# Substitutions in a nanobody against a Magnetococcus Ig-like protein

The target was a bacterial Ig-like domain-containing protein from Magnetococcus.

Target sequence: MSNCIDGTLGVNFTKRASRPDFQLGHTVRGNENTLWIYVLAAEAVATGSCTVNTTTYALTDAAGNHTAEAAFAAGEYGWVKQSAGLTV

Starting nanobody, numbered sequentially along the chain: QVQLQESGGGLVQAGGSLRLSCAKSGRSSIILSMGWFRQAPGKEREFVAAITWKKGKPNYADSVKGRFTILRDKGMNTAYLQMNSLEPEDTAVYYCAAVVVDYDTGRAAPFWGQGTQVTVSS

Co-folded model of the target and the binder:
């Protein structure tokens, strides 16, 4: 289950949108001290490992240091979870 | 300013074909992907197809797989959507979209065309 119950007003980490709900690169904490970053998918991204470009905040499907907990279509905004030990 | 020039829409009978084109022009930017969304009256805009620019990897909504084909021409900064076996439910305004790295901000950004009407009659 991907819904967050943190102090940041219950952000839905599985929501995808064609218009941004947040600024790119915005970071929030979720359950179990997880860290999430707001991104824009440059291609379709399946659930699982993915890559965030930390300069552009483009999301790609290549295995990397983040996890998509719901799929993205190209051009969608949404959240991805940071793997342990990363700075975003 | 980035501009997306769309063409190719119109009226077609069910079972027919159309080809949409979308050419990016204007300010220099790196294209990451191009594609189409569509919006029928009273419905939300939905994803149709997109293609990554460097590798040319296509992706389609389930509702159009096998009927639509997306291609790109890197030299012309143009994407094409070949739409075959059109059905009345494909009737919508089709919006070209591009995800680019904006040269001025250095961040990913989407740009949208003005939309092209596609009408499929039974």
């Amino acid at each position: 289950m991907s819904n967050c119950i943190d102090g940041t007003l219950g952000v839905n980490f599985t929501k995808r949108a064609s218009r941004p709900d947040f600024q790119l690169g915005h970071t929030v904490r979720g359950n179990e001290n997880t860290l999430w970053i707001y991104v824009l998918a440059a291609e379709a991204v399946a659930t699982g490992s993915c890559t965030v470009n930390t300069t552009t905040y483009a999301l790609t499907d290549a295995a990397g240091n983040h996890t998509a907990e719901a799929a993205f279509a190209a051009g969608e905004y949404g959240w991805v979870k940071q793997s342990a030990g990363l700075t975003v | 300013q980035v501009q997306l020039q769309e063409s190719g829409g119109g009226l077609v009978q069910a079972g027919g074909s159309l080809r949409l084109s979308c050419a990016k022009s204007g300010r220099s930017s790196i294209i990451l992907s191009m594609g189409w969304f569509r919006q029928a009256p009273g419905k939300e805009r939905e994803f149709v197809a997109a293609i990554t620019w460097k590798k040319g990897k296509p992706n389609y909504a389930d509702s159009v797989k096998g009927r639509f084909t997306i291609l790109r021409d890197k030299g012309m900064n143009t994407a094409y959507l070949q739409m075959n076996s059109l059905e009345p439910e494909d009737t919508a305004v089709y919006y070209c979209a591009a995800v680019v790295v904006d040269y001025d901000t250095g961040r990913a950004a989407p740009f949208w065309g003005q939309g092209t009407q596609v009408t499929v009659s039974s």

However plausible they seem, the structures and binding effects described here were computed, not measured.

## A108E

The first mutant changed A108 in the binder's CDR3, which sat against target residues L40 and A58 and shared a backbone-to-backbone hydrogen bond with target T56. Against the target, A108E made for a far worse predicted binder.

No reliable binding pose emerged. Glutamate was probably too large and too charged for this snug, nonpolar spot. The starting design remained the template, the best design so far.

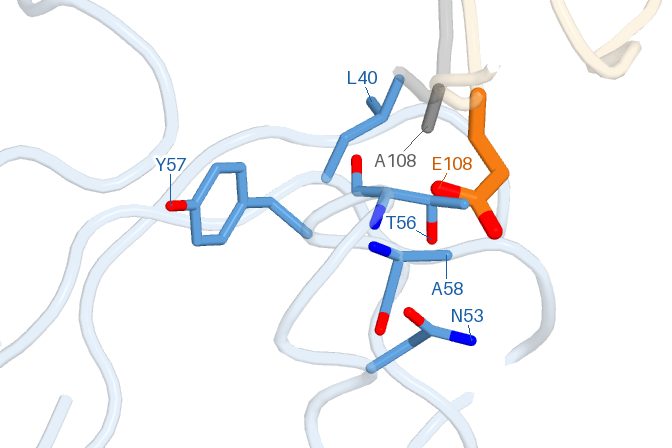
A108E laid onto the template's pose, with the old side chain in gray, the new one in orange, and target residues L40, N53, T56, Y57 and A58 in blue. The close-ups each come from a single predicted structure, whose polar contacts are dashed; the discussion ignores those that don't recur across predictions.

## I30S

The binder's I30, in CDR1, had no consistent contact with the target. When it was changed to serine, predicted affinity held about steady.

S30 found no steady partner either, suggesting that this side chain mattered little to the interface. Binder P110 gained a contact with target L40, but the substitution was not kept.

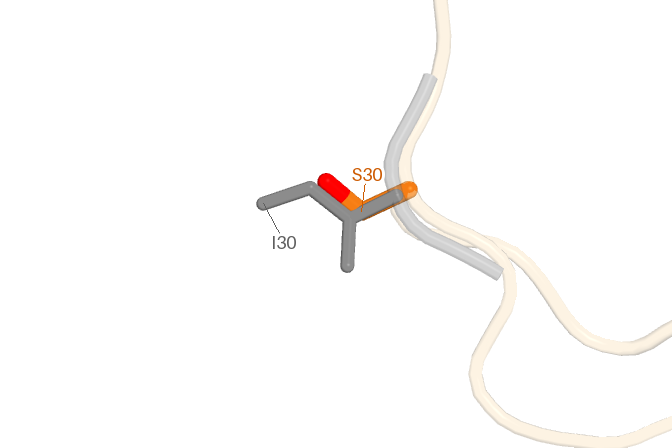
I30S, with no target residue close enough to be drawn.

## A109L

Leucine replaced the binder's A109, a CDR3 residue that only grazed target L40. In this mutant, the modelled interaction was weakened.

The nanobody could not be placed with confidence, perhaps because the extra bulk disturbed the loop beside A108.

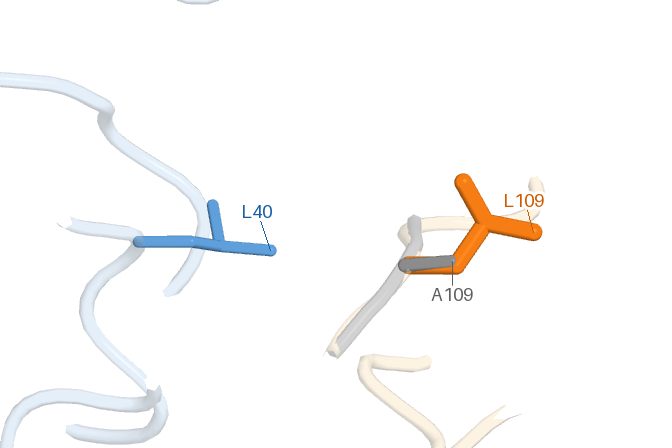
A109L with target residue L40.

## L32I

In CDR1, the binder's L32 rested against target A42. The short version for L32I: likely worse binding.

The pose became uncertain. Isoleucine is as large and nonpolar as leucine but branches closer to the backbone, so shape was the likely problem.

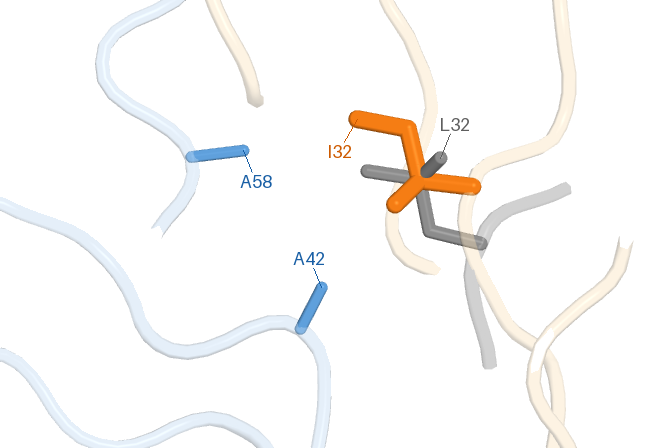
L32I with target residues A42 and A58.

## S33Y

Next along CDR1, the binder's S33 formed a hydrogen bond to the backbone of target A42. In summary, S33Y was a large predicted setback.

No convincing complex formed. Serine's short reach lets a hydroxyl sit close to another chain's backbone, and a tyrosine ring probably could not fit the same gap.

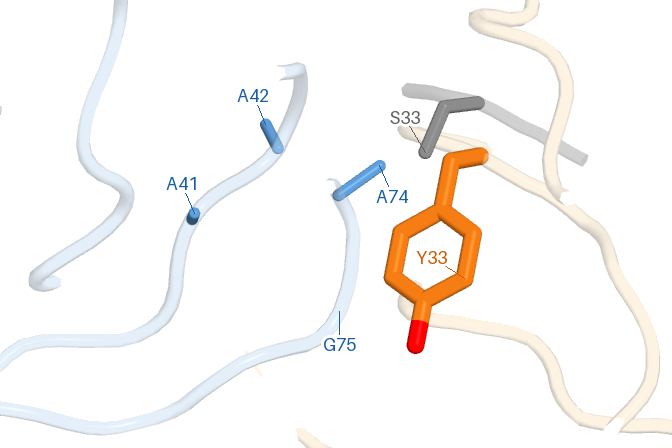
S33Y with target residues A41, A42, A74 and G75.

## V101G

The binder's V101, in CDR3, leaned on target T56. Replacing it with glycine made for a much poorer binder in the prediction.

This mutant had no dependable pose. Losing the side chain presumably removed the packing against T56, and glycine may also have loosened the loop.

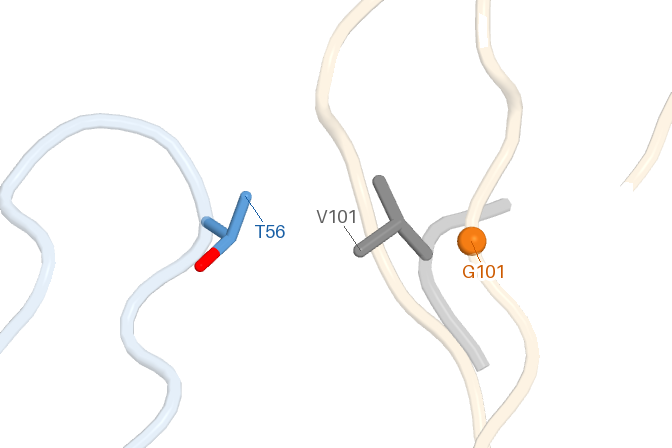
V101G laid onto the template's pose, with target residue T56.

## T52R

In CDR2, the binder's T52 touched target E43. The binder was modified through T52R, and its predicted affinity fell.

Arginine can pair with glutamate, but no trustworthy pose supported such a salt bridge. The long side chain may have been hard to accommodate where threonine had fitted.

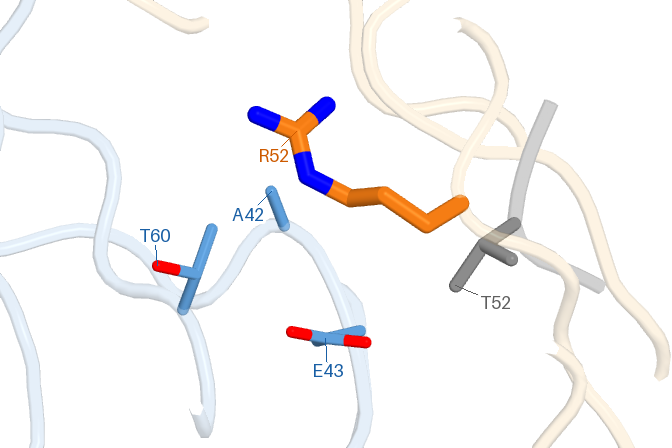
T52R with target residues A42, E43 and T60.

## N59D

The binder's N59, also in CDR2, lay against target A44. In the N59D mutant, the computed interaction was strengthened, and this became the new template.

D59 kept the A44 contact, while binder P110 gained one with target L40 and binder W112 one with target S18. Aspartate added a negative charge with little change in shape. It may have subtly shifted how the nanobody sat, though the local contact did not explain the gain.

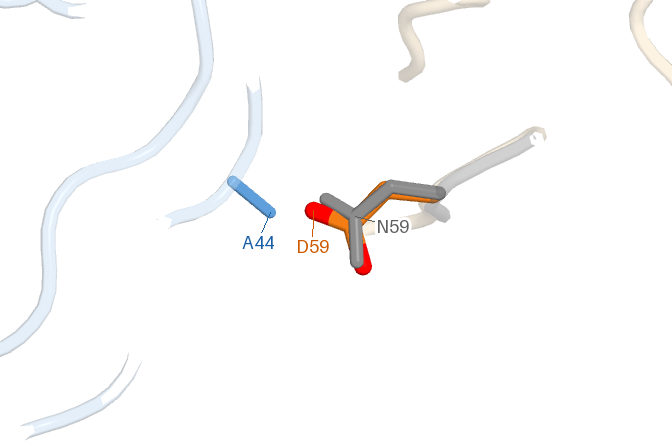
N59D with target residue A44.

## I31R and V101I

This mutant combined I31R, at a CDR1 position with no stable target contact, and V101I, at the CDR3 position touching target T56. The short version for the pair: likely better binding. Both joined N59D in the template.

R31 made no steady contact, I101 still met T56, and binder P110 lost its contact with target L40. Isoleucine may have filled the space better, or arginine may have suited an exposed position, but neither was tested alone.

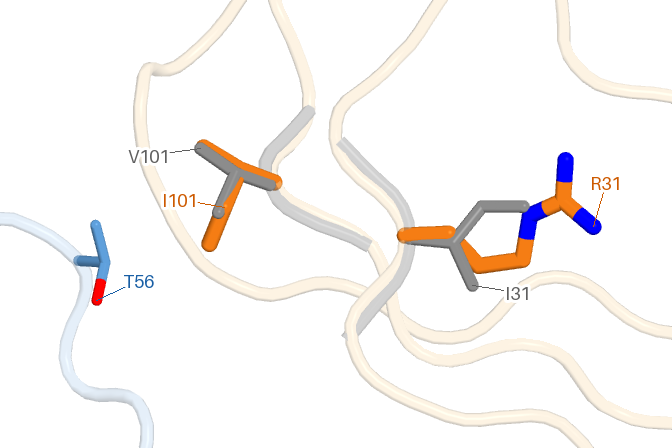
V101I and I31R, with target residue T56.

## G106L

The binder's G106, in CDR3, only brushed target T55 and T56. G106L amounted to a major setback for predicted binding.

The pose was no longer well defined. Glycine allows backbone turns that other residues resist, and the loop may have needed one here.

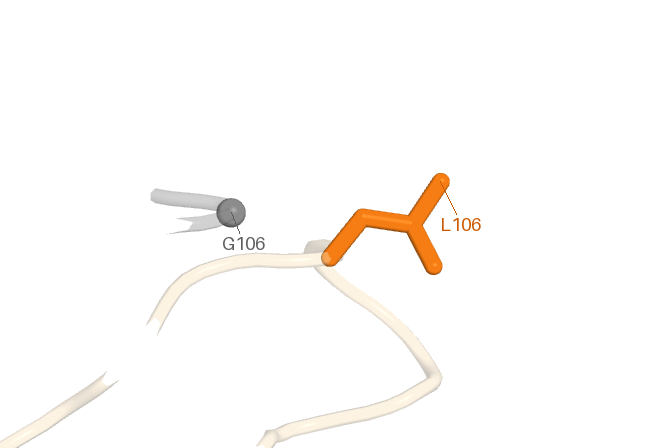
G106L laid onto the template's pose, with no target residue close enough to be drawn.

## R107L

In the template, CDR3 residue R107 lay along target T56 and Y57. R107L was predicted to make a far worse binder.

L107 still touched both, although binder F37 lost its contact with target E76. Arginine's charge or reach may have mattered, but the local contacts did not account for so large a drop.

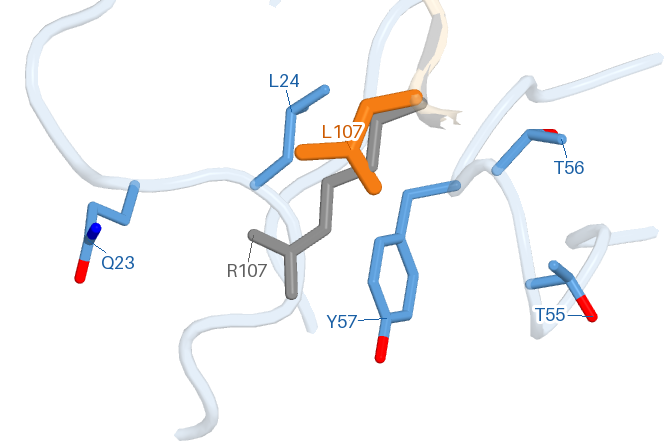
R107L with target residues Q23, L24, T55, T56 and Y57.

## A109L on the updated template

The binder's A109 was still in only marginal contact with target L40. With A109L introduced on this template, expected affinity fell sharply.

L109 barely reached L40 despite its size, and binder P110 regained a contact with that target residue. These contacts did not explain the loss, which might reflect crowding within the binder.

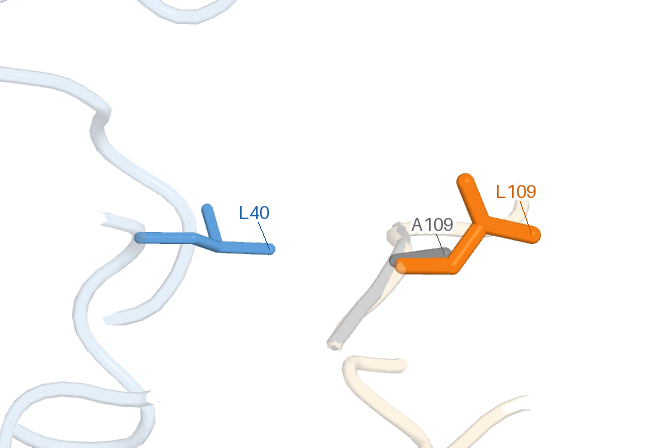
A109L with target residue L40.

## L32I and G106F

Here L32I, at the CDR1 contact with target A42, was paired with G106F, where CDR3 skimmed target T55 and T56. In the double mutant, the predicted interaction was greatly weakened.

No credible pose was found. L32I and a bulky replacement for G106 had each fared poorly before, so either substitution, or both, could have been responsible.

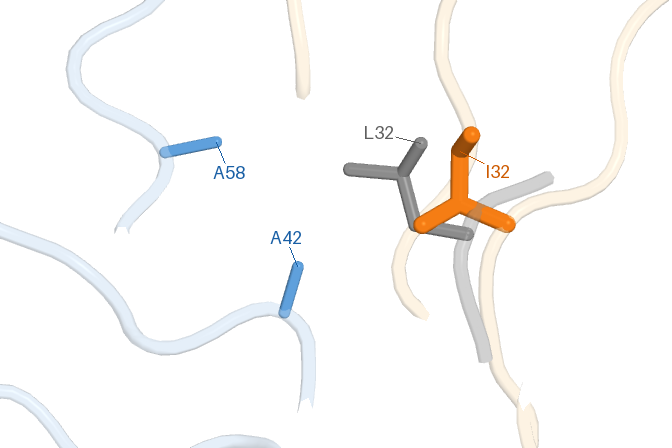
L32I laid onto the template's pose, with target residues A42 and A58.

## A109F

Phenylalanine was next to replace the binder's A109, at the fringe of target L40. The short version for A109F: likely much worse binding.

The nanobody's placement was uncertain. Together with both leucine mutants, this suggested that position 109 had little room for a large side chain.

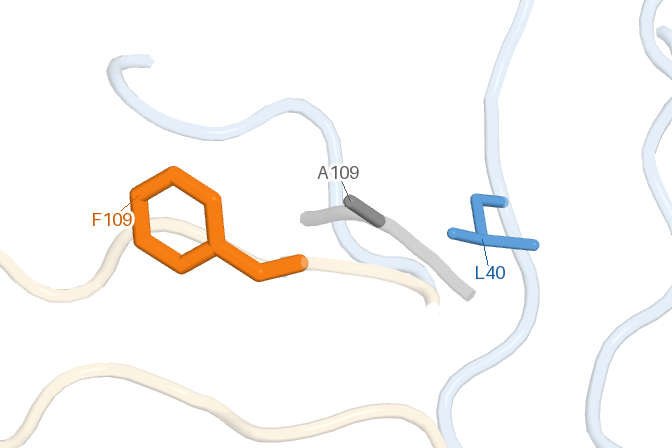
A109F with target residue L40.

## P110I

Near the end of CDR3, the binder's P110 sat against target Y77. In summary, P110I was a predicted improvement, and it was carried into the template.

I110 kept Y77 and also reached target G75, while binder R45 lost a hydrogen bond to target S18. The broader nonpolar packing plausibly outweighed that loss, and releasing proline's backbone constraint may have helped.

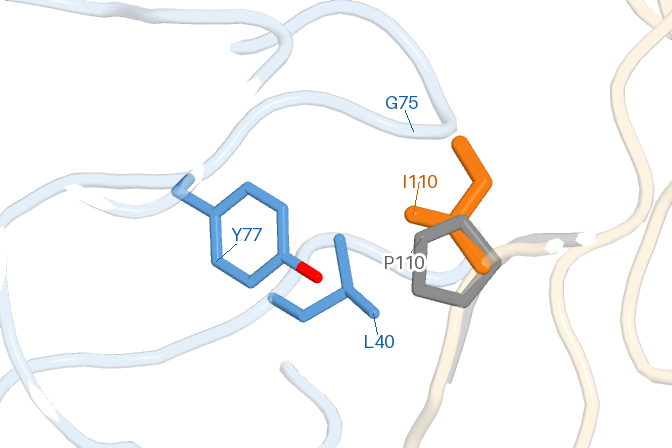
P110I with target residues L40, G75 and Y77.

## A108R

The binder's A108 still nestled against target L40 and A58, with its backbone hydrogen-bonded to that of target T56. Against the target, A108R made for a far weaker modelled binder.

As with glutamate, no reliable pose remained. Since both charges fared badly, the likely trouble was bulk, or burying a charge of either sign.

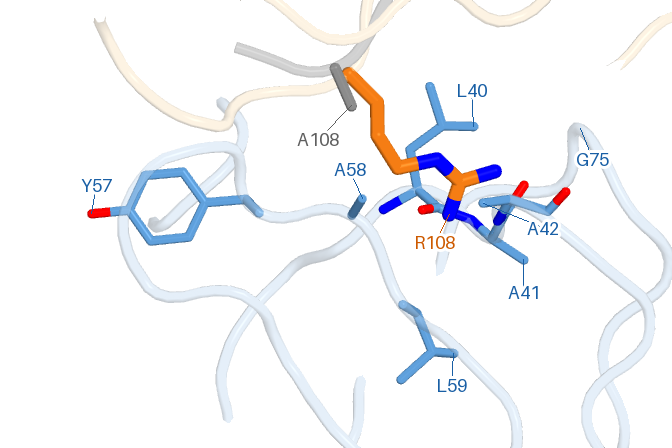
A108R laid onto the template's pose, with target residues L40, A41, A42, Y57, A58, L59 and G75.

## K54S and I110K

K54S changed a CDR2 residue with no lasting target contact, and I110K changed the CDR3 residue touching target G75 and Y77. With both substitutions, predicted affinity stayed about level, and the template was kept.

S54 made no steady contact. K110 gave up Y77 but still touched G75, and it formed hydrogen bonds to the target backbone at S18 and G75. These may have offset the lost packing, though the effect of K54S could not be separated.

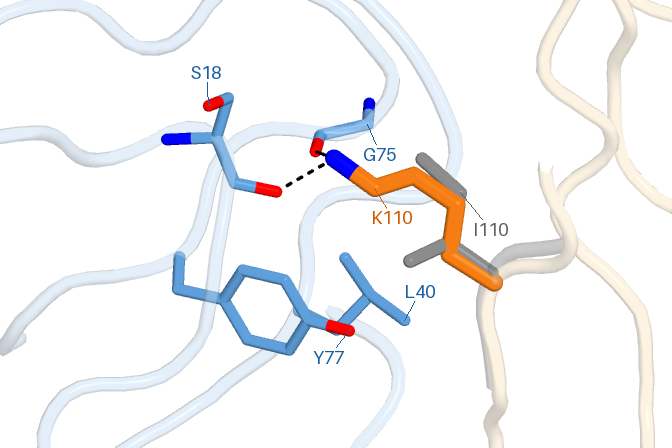
I110K with target residues S18, L40, G75 and Y77.

## The final design: I31R, N59D, V101I and P110I

The best design carried these four substitutions. It had a confidently modelled interface and was predicted to bind far better than the starting nanobody.

Final sequence: QVQLQESGGGLVQAGGSLRLSCAKSGRSSIRLSMGWFRQAPGKEREFVAAITWKKGKPDYADSVKGRFTILRDKGMNTAYLQMNSLEPEDTAVYYCAAVVIDYDTGRAAIFWGQGTQVTVSS

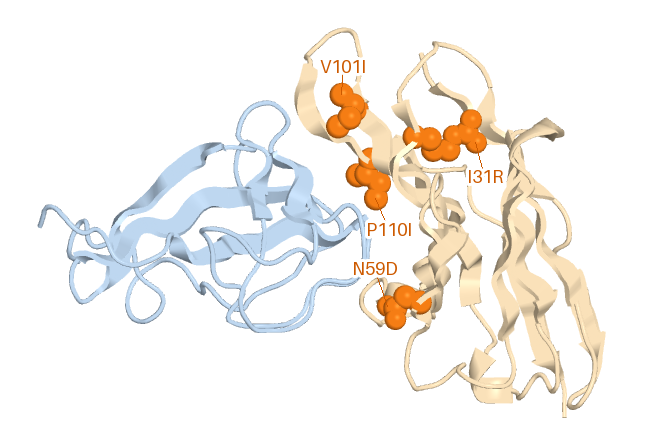
The whole final complex, with the target in pale blue, the binder in pale orange, and side chains that differ from the start as orange spheres.

## What this target wants from a binder

The predictions favored a closely fitted, largely nonpolar CDR3. Binder V99 and A108 met target L40, with A108 also touching target A58 and bonding to the backbone of target T56. Binder I101, R107 and I110 covered target T56, Y57 and the G75/Y77 patch, respectively. The preferred side chains were a branched hydrophobe at 101, arginine over leucine at 107, and isoleucine over proline at 110, where lysine also appeared tolerable alongside K54S.

Along the target's A42 to A44 loop, the predictions favored binder leucine at 32, a small hydrogen-bonding serine at 33, threonine over arginine at 52, and aspartate at 59. The framework completed the interface: binder F37 met target S18, G75 and E76, binder F47 met target A73, and binder W112 met target S18.

They argued against adding bulk at binder S33, G106, A108 or A109, placing a long charged residue at 108, or removing the side chain at 101. Even small residues that scarcely touched the target were predicted to be best left small.